# Reading an acyl carrier protein interface, swap by swap

The surface this binder covers on acyl carrier protein is mostly helical. It mixes nonpolar side chains, including leucine, methionine, isoleucine and valine, with acidic and other polar ones. The binder is an 85-residue miniprotein that meets this patch with its first and fourth helices. Every structure and outcome here reflects a computer model's view of the interface, and none is a lab measurement.

Target sequence: MDRMDLKDEDQDTPVPDRAGLSLTVRTAVSDVLGTEVDDISETTDLGNDFGIDSLELMDVGARLENVLRVKIQISDLVEARTVGDAVDLLERRLAGAV

Starting binder: SPVVERAARDYLERLKERIRRMGYPDPDGELLDAVEEVVDKHLAGDDDYADLIERIAEYVPDPDDFRFIVRALQFIAYLVRLLRQ

Co-folded model of the target and the binder:
Amino acid sequence: MDRMDLKDEDQDTPVPDRAGLSLTVRTAVSDVLGTEVDDISETTDLGNDFGIDSLELMDVGARLENVLRVKIQISDLVEARTVGDAVDLLERRLAGAV
Amino acid sequence: SPVVERAARDYLERLKERIRRMGYPDPDGELLDAVEEVVDKHLAGDDDYADLIERIAEYVPDPDDFRFIVRALQFIAYLVRLLRQ
């Protein structure tokens, strides 16, 4: 009994629920920075808590675009301070993807 | 502007170092030259660089690495536009 055996919703959206998006974002951050996923929360400030630089932020953005098949505007990416900001951004982008 | 050019060139040098660490063969420097030429186009306000992006793709088969390079180049374009305002 796994996701392959389940019928999709009537609307085939690529959007996981918020918890799934949060895990996706935290996994991308973990992959780029080498931090443990469990050490990352939605309140994590990427600059102040992890010292992310602009190249690392673009790396995170690129991974998210590939995994979620979404385009992320540069201005939105650089304006996001916390992981939660990034999750909010992705929710907005994916809501229009159908 | 000398300030805009310096900012773009500083970021370009950091991007080139990241690309070197990816380890793709580049014996004639064509990958790094293509990346630099995109930045030259950004500084000149020239948006005709799709052939350069295709050239980069030929050297960088990993889709995560390629997307990162594209995103980094897009950030440099954003930076140039922001600083000129």

At the start, the binder's helix 4 presents D64, R67, F68, R71, Q74, F75 and Y78, while helix 1 adds Y11 and R18. Each variant is compared with the baseline, meaning the best design so far. Residues belong to the binder unless marked as the target's.

## 1. F68N/F75M

Given F68N/F75M, the model expects diminished binding, so the baseline stays. F68 rests against target L55 and D59, and F75 against target S54, M58 and V78. A small polar amide and a flexible methionine probably cover that surface less well than two rings. The variant has no reliable pose, however, and neither swap can be blamed alone.

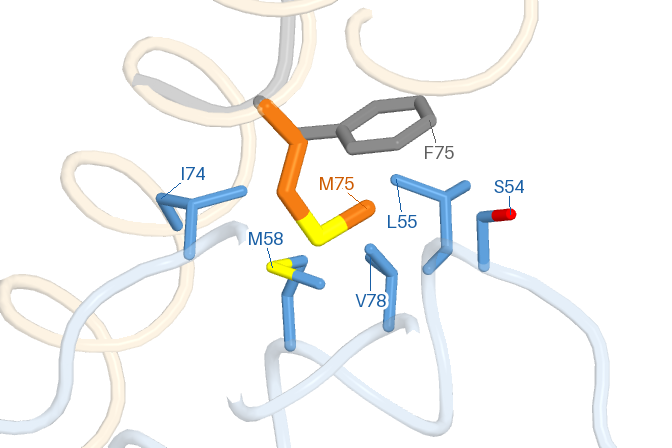
F75M laid onto the baseline pose near target M58 and V78, with the old side chain gray, the new one orange and target residues blue. Throughout, dashed lines are the polar contacts of just the one model drawn; some don't hold up in repeat predictions, and the text doesn't count them.

## 2. R18H/R71T

The R18H/R71T variant is predicted to bind worse. R18 forms a salt bridge with target D59. R71 forms another with target E65, hydrogen-bonds to the backbone of target I72, and lies across target M58, A62 and I74. The model cannot place the variant with confidence, but these shorter, largely uncharged replacements likely give up both charge pairing and coverage.

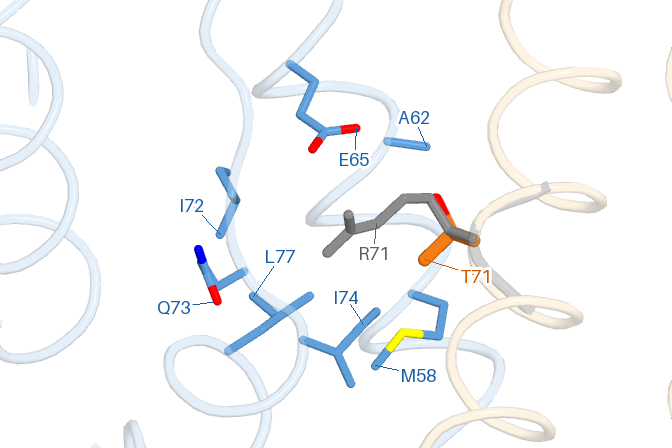
R71T overlaid on the baseline pose, with target M58, A62, E65 and I72.

## 3. R14M/Y78V

Computationally, the binder carrying R14M/Y78V compares unfavorably with the baseline. R14, on helix 1, only grazes target L55, whereas Y78 sits against target I74, S75 and V78. Valine's short reach makes position 78 the likelier culprit, though the paired swaps and an uncertain pose leave that open.

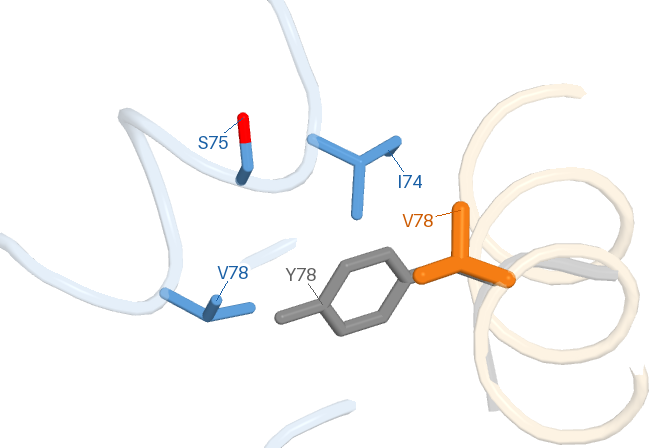
Y78V placed on the baseline pose beside target I74, S75 and V78.

## 4. Y11E/F68V

Modeled here is Y11E/F68V, and it appears to impair binding. Both original rings touch target L55, with Y11 also meeting target S54 and F68 meeting target D59. No dependable pose emerges. Plausibly, the swaps uncover that leucine while bringing a negative charge toward an already acidic protein.

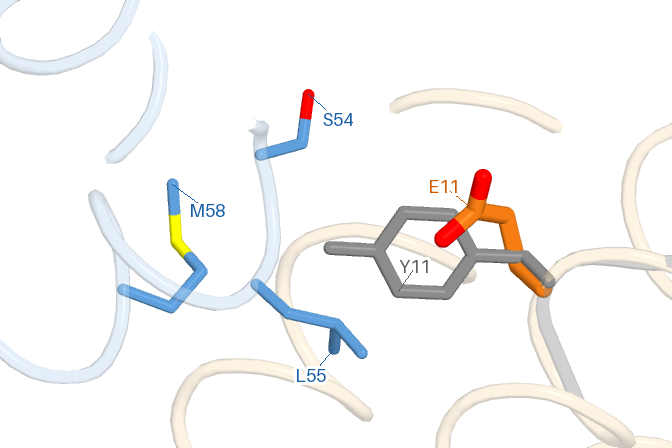
Y11E superimposed on the baseline pose near target S54, L55 and M58.

## 5. D64I/F75Y

With D64I/F75Y, the model expects greatly improved binding, and both swaps enter the baseline. D64 had a hydrogen bond to target N66, while I64 packs against target R63 and N66. Y75 keeps the phenylalanine's partners and adds target I74. Nearby, F68 now reaches target M58, and R71 reaches target G61.

Helix 4 seems to settle more closely, and shedding a negative charge may suit this acidic target. The credit belongs to the pair.

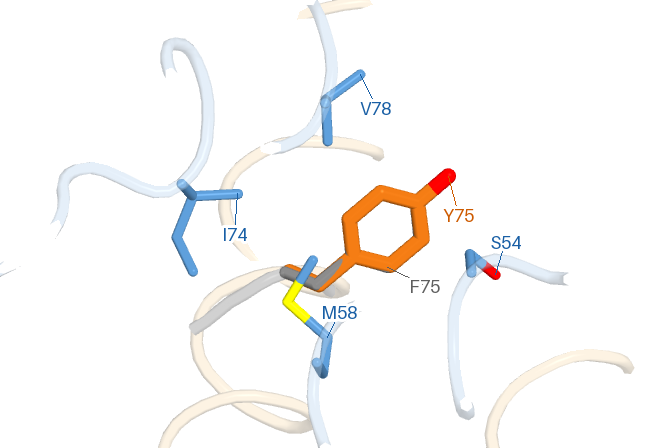
F75Y among target S54, M58, I74 and V78.

## 6. R14K/F68Q

The R14K/F68Q variant is predicted to bind far worse. In the new baseline, R14 pairs with target D53 and F68 spans target L55, M58 and D59. Lysine preserves the positive charge, so suspicion falls on putting polar glutamine where a ring covered nonpolar side chains. There is no trustworthy pose to check this against.

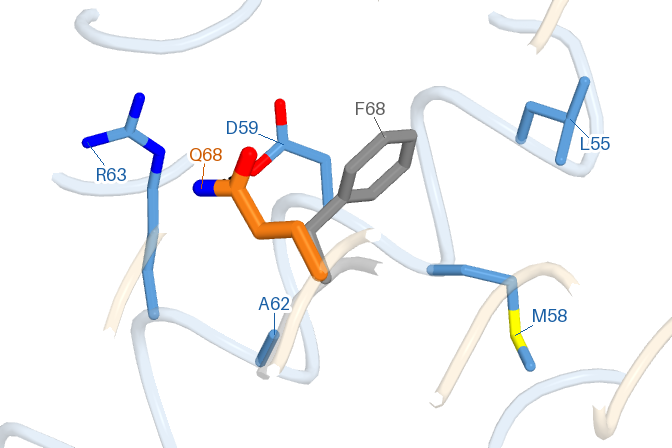
F68Q with target L55, M58, D59 and A62.

## 7. R18H/R67H

In the computed comparison, R18H/R67H falls behind the baseline. H18 touches target L55 but loses the salt bridge to target D59. H67 stays on target A62, with a hydrogen bond replacing the salt bridge to target E65. Y78 gains contact with target V78, but F68 and R71 both slip off target M58. Mostly neutral histidines seem poor substitutes for arginines facing acids.

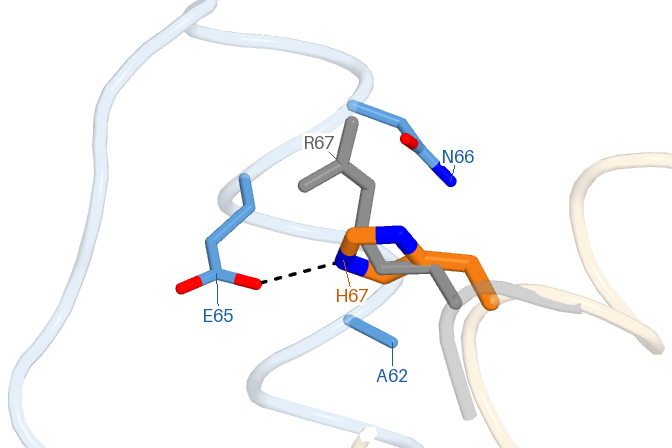
R67H beside target A62, E65 and N66.

## 8. R71L

The swap modeled here is R71L, and it appears to enhance binding, so it joins the baseline. Leucine gives up the salt bridge to target E65 and the hydrogen bond to the target I72 backbone. It keeps target M58, G61 and A62 and adds target I74. Elsewhere, I64 picks up target A62, R14 meets target L55, and Y78 trades target S75 for V78.

As a lone swap, this one earns the credit. The surroundings are largely nonpolar, so leucine probably fills the space without the cost of partly burying a charge. Target E65 also still has a partner in R67.

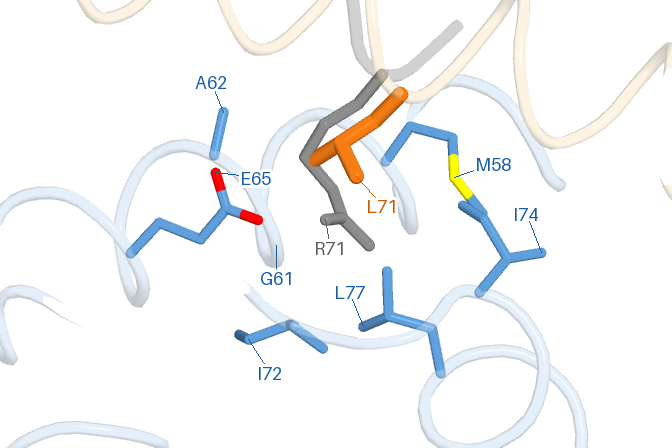
R71L surrounded by target M58, G61, A62, E65 and I74.

## 9. R14L/Q74E

Given R14L/Q74E, predicted binding is essentially unaltered, and the baseline stands. L14 loses the salt bridge to target D53 and only brushes target L55. E74 leans on target I74 just as glutamine did, and Y75 gains a hydrogen bond to target S54. The R14 salt bridge looks dispensable, unless the other changes offset its loss.

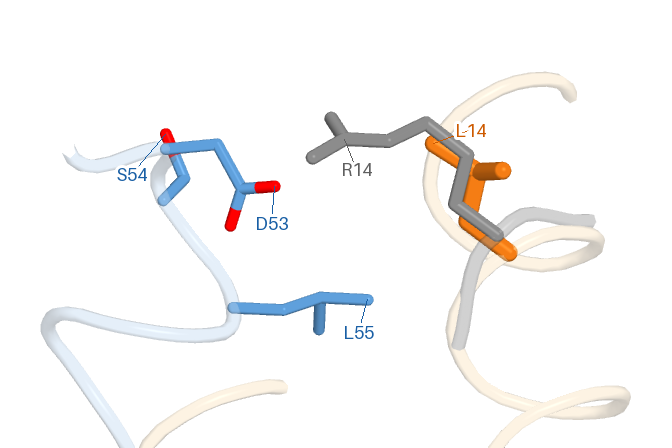
R14L near target D53, S54 and L55.

## 10. Y11Q/I64P

The Y11Q/I64P variant is predicted to bind about as well and is not carried forward. Q11 replaces the ring's packing on target S54 and L55 with a hydrogen bond to that serine. P64 keeps target N66 but lets go of target A62. Proline often disrupts helices, and may be tolerated here because it sits near the start of helix 4.

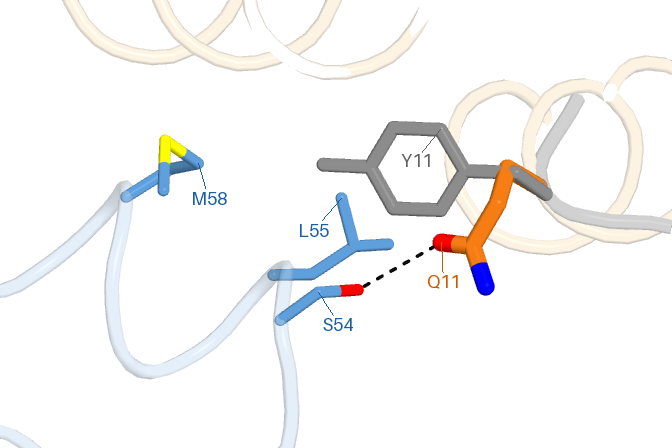
Y11Q alongside target S54, L55 and M58.

## 11. I64F

Computationally, the binder carrying I64F compares very unfavorably with the baseline. Isoleucine contacts target A62 and N66, while phenylalanine contacts target R63 and N66. That shift hardly explains so large a drop, since the proline variant also loses target A62. The ring may simply be too bulky for this spot.

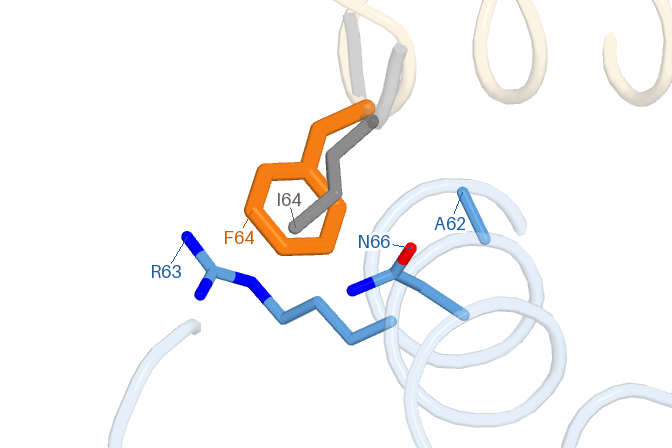
I64F next to target A62, R63 and N66.

## 12. L15Y/R67V

When L15Y/R67V is modeled, it appears to impair binding severely. L15, on helix 1, lightly touches target L55. R67 rests on target A62 and pairs with target E65, though it also lies near the positive target K71. Valine would remove that repulsion along with the salt bridge, and tyrosine may crowd position 15. Without a credible pose, both ideas remain guesses.

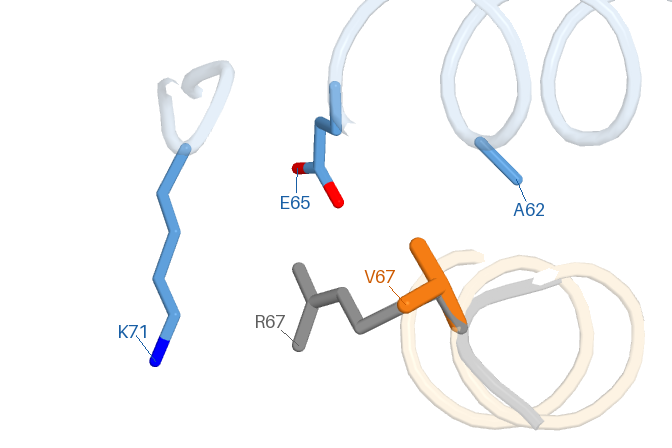
R67V laid onto the baseline pose, with target A62, E65 and K71.

## 13. F68L/L71V

For F68L/L71V, the model expects diminished binding. L68 keeps target M58 and D59 but no longer reaches target L55. V71 keeps target M58 and A62 but loses target G61 and I74. Meanwhile, Q74 gains a hydrogen bond to target K71, and R18 comes close to the like-charged target R63. Both swaps stay hydrophobic, which suggests that size and shape matter too.

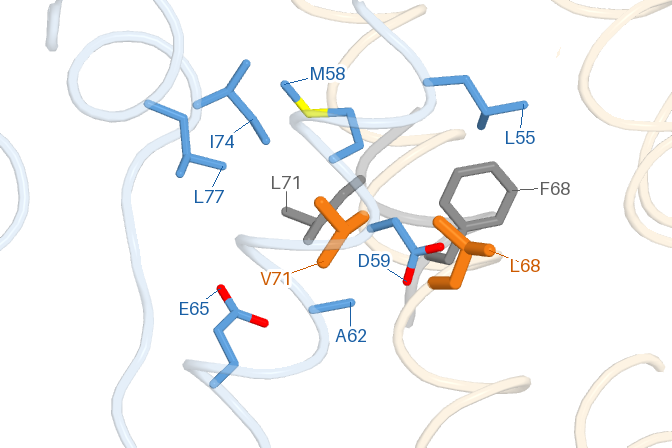
F68L and L71V against target L55, M58, D59, A62 and I74.

## 14. Y75H/A77G

The Y75H/A77G variant is predicted to bind better and becomes the baseline. H75 keeps target M58, I74 and V78 while releasing target S54. Position 77 makes no consistent target contact before or after. Y78 gains packing on target S75 and a hydrogen bond to target E79, as R14 disengages from target D53 and L55.

The smaller ring may let this end of helix 4 seat differently, but glycine could also contribute indirectly.

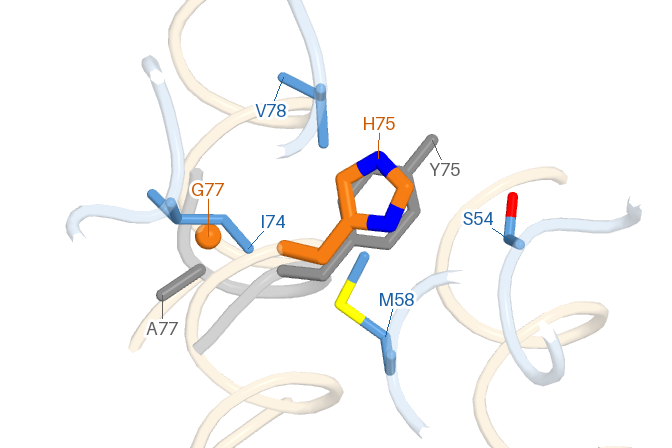
Y75H and A77G with target S54, M58, I74 and V78.

## 15. R67Y/F68Y

In the computed comparison, R67Y/F68Y falls far behind the baseline. Tyrosine cannot reproduce R67's salt bridge to target E65. At position 68, it adds a hydroxyl to a ring already fitted against target L55, M58 and D59. Either change could be costly, and the model offers no firm pose to tell them apart.

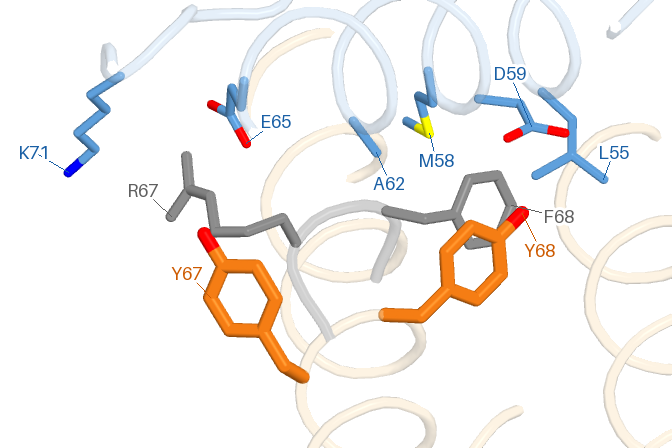
R67Y and F68Y near target L55, M58, D59, A62 and E65.

## 16. L71G/Y78F

This time L71G/Y78F is modeled, and it appears to weaken binding sharply. Glycine removes the side chain covering target M58, G61 and A62, and may loosen the helix. Phenylalanine keeps the ring at 78 but lacks the hydroxyl to hydrogen-bond with target E79. The variant's placement is uncertain, so these losses are inferred from the baseline.

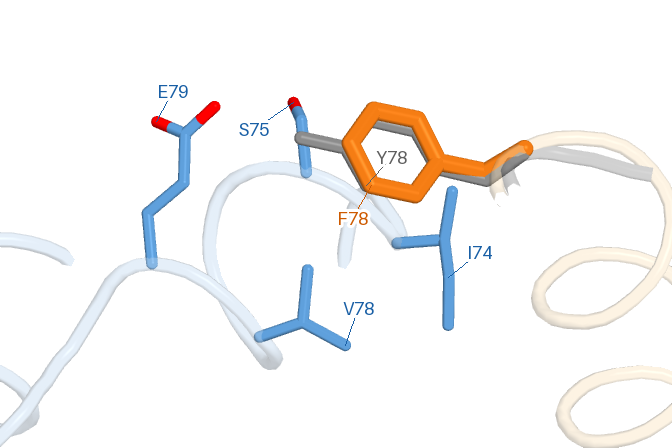
Y78F overlaid on the baseline pose beside target I74, S75, V78 and E79.

## 17. Y11L/A72I

Given Y11L/A72I, the model expects greatly diminished binding, and the baseline holds. L11 only skims target S54 and L55, where tyrosine packed. I72, on helix 4, presses on target L55 and M58, which alanine scarcely reached. R14 regains target D53, but L15 loses target L55 and Y78 loses target S75. Extra bulk at 72 may shift the helices, though the missing ring at 11 could matter as well.

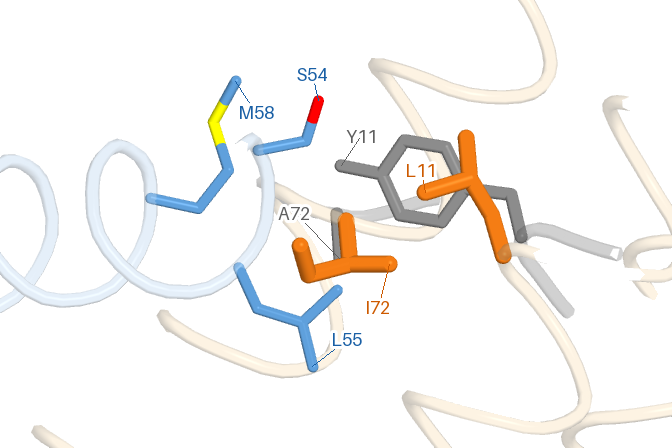
Y11L and A72I facing target S54, L55 and M58.

## The best design

The overall best is variant 14, which carries D64I/R71L/F75H/A77G relative to the start. It is predicted to bind far better than the starting design, and its interface is modeled with confidence.

Final binder: SPVVERAARDYLERLKERIRRMGYPDPDGELLDAVEEVVDKHLAGDDDYADLIERIAEYVPDPIDFRFIVLALQHIGYLVRLLRQ

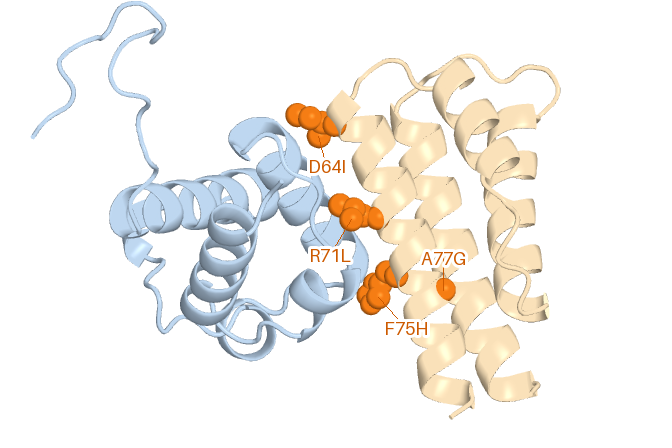
The whole final complex, with the target pale blue, the binder pale orange and side chains that differ from the start as orange spheres.

## What this target wants

The predictions favor a closely fitted nonpolar center over target L55, M58, G61 and A62, supplied by binder F68 and L71. The clearest evidence is that leucine beats arginine at 71, despite arginine's polar bonds. Every variant that replaces F68, or shrinks 71 to threonine, valine or glycine, fares worse, although each includes a second swap.

Farther along helix 4, the predictions favor rings over target I74 and V78: histidine at 75, tested together with G77, and tyrosine at 78, which can also hydrogen-bond to target E79. Position 64 does well with a compact nonpolar residue, such as isoleucine or proline.

Around that center, the favored design pairs R18 with target D59 and R67 with target E65. Y11 and L15 help cover target L55, though a variant with glutamine at 11 holds its own. Positions 14 and 74 look more forgiving.

The changes to avoid, by these predictions, are phenylalanine at 64 and, less certainly, smaller or polar residues in the center, added bulk at 15 or 72, and loss of the arginines at 18 and 67.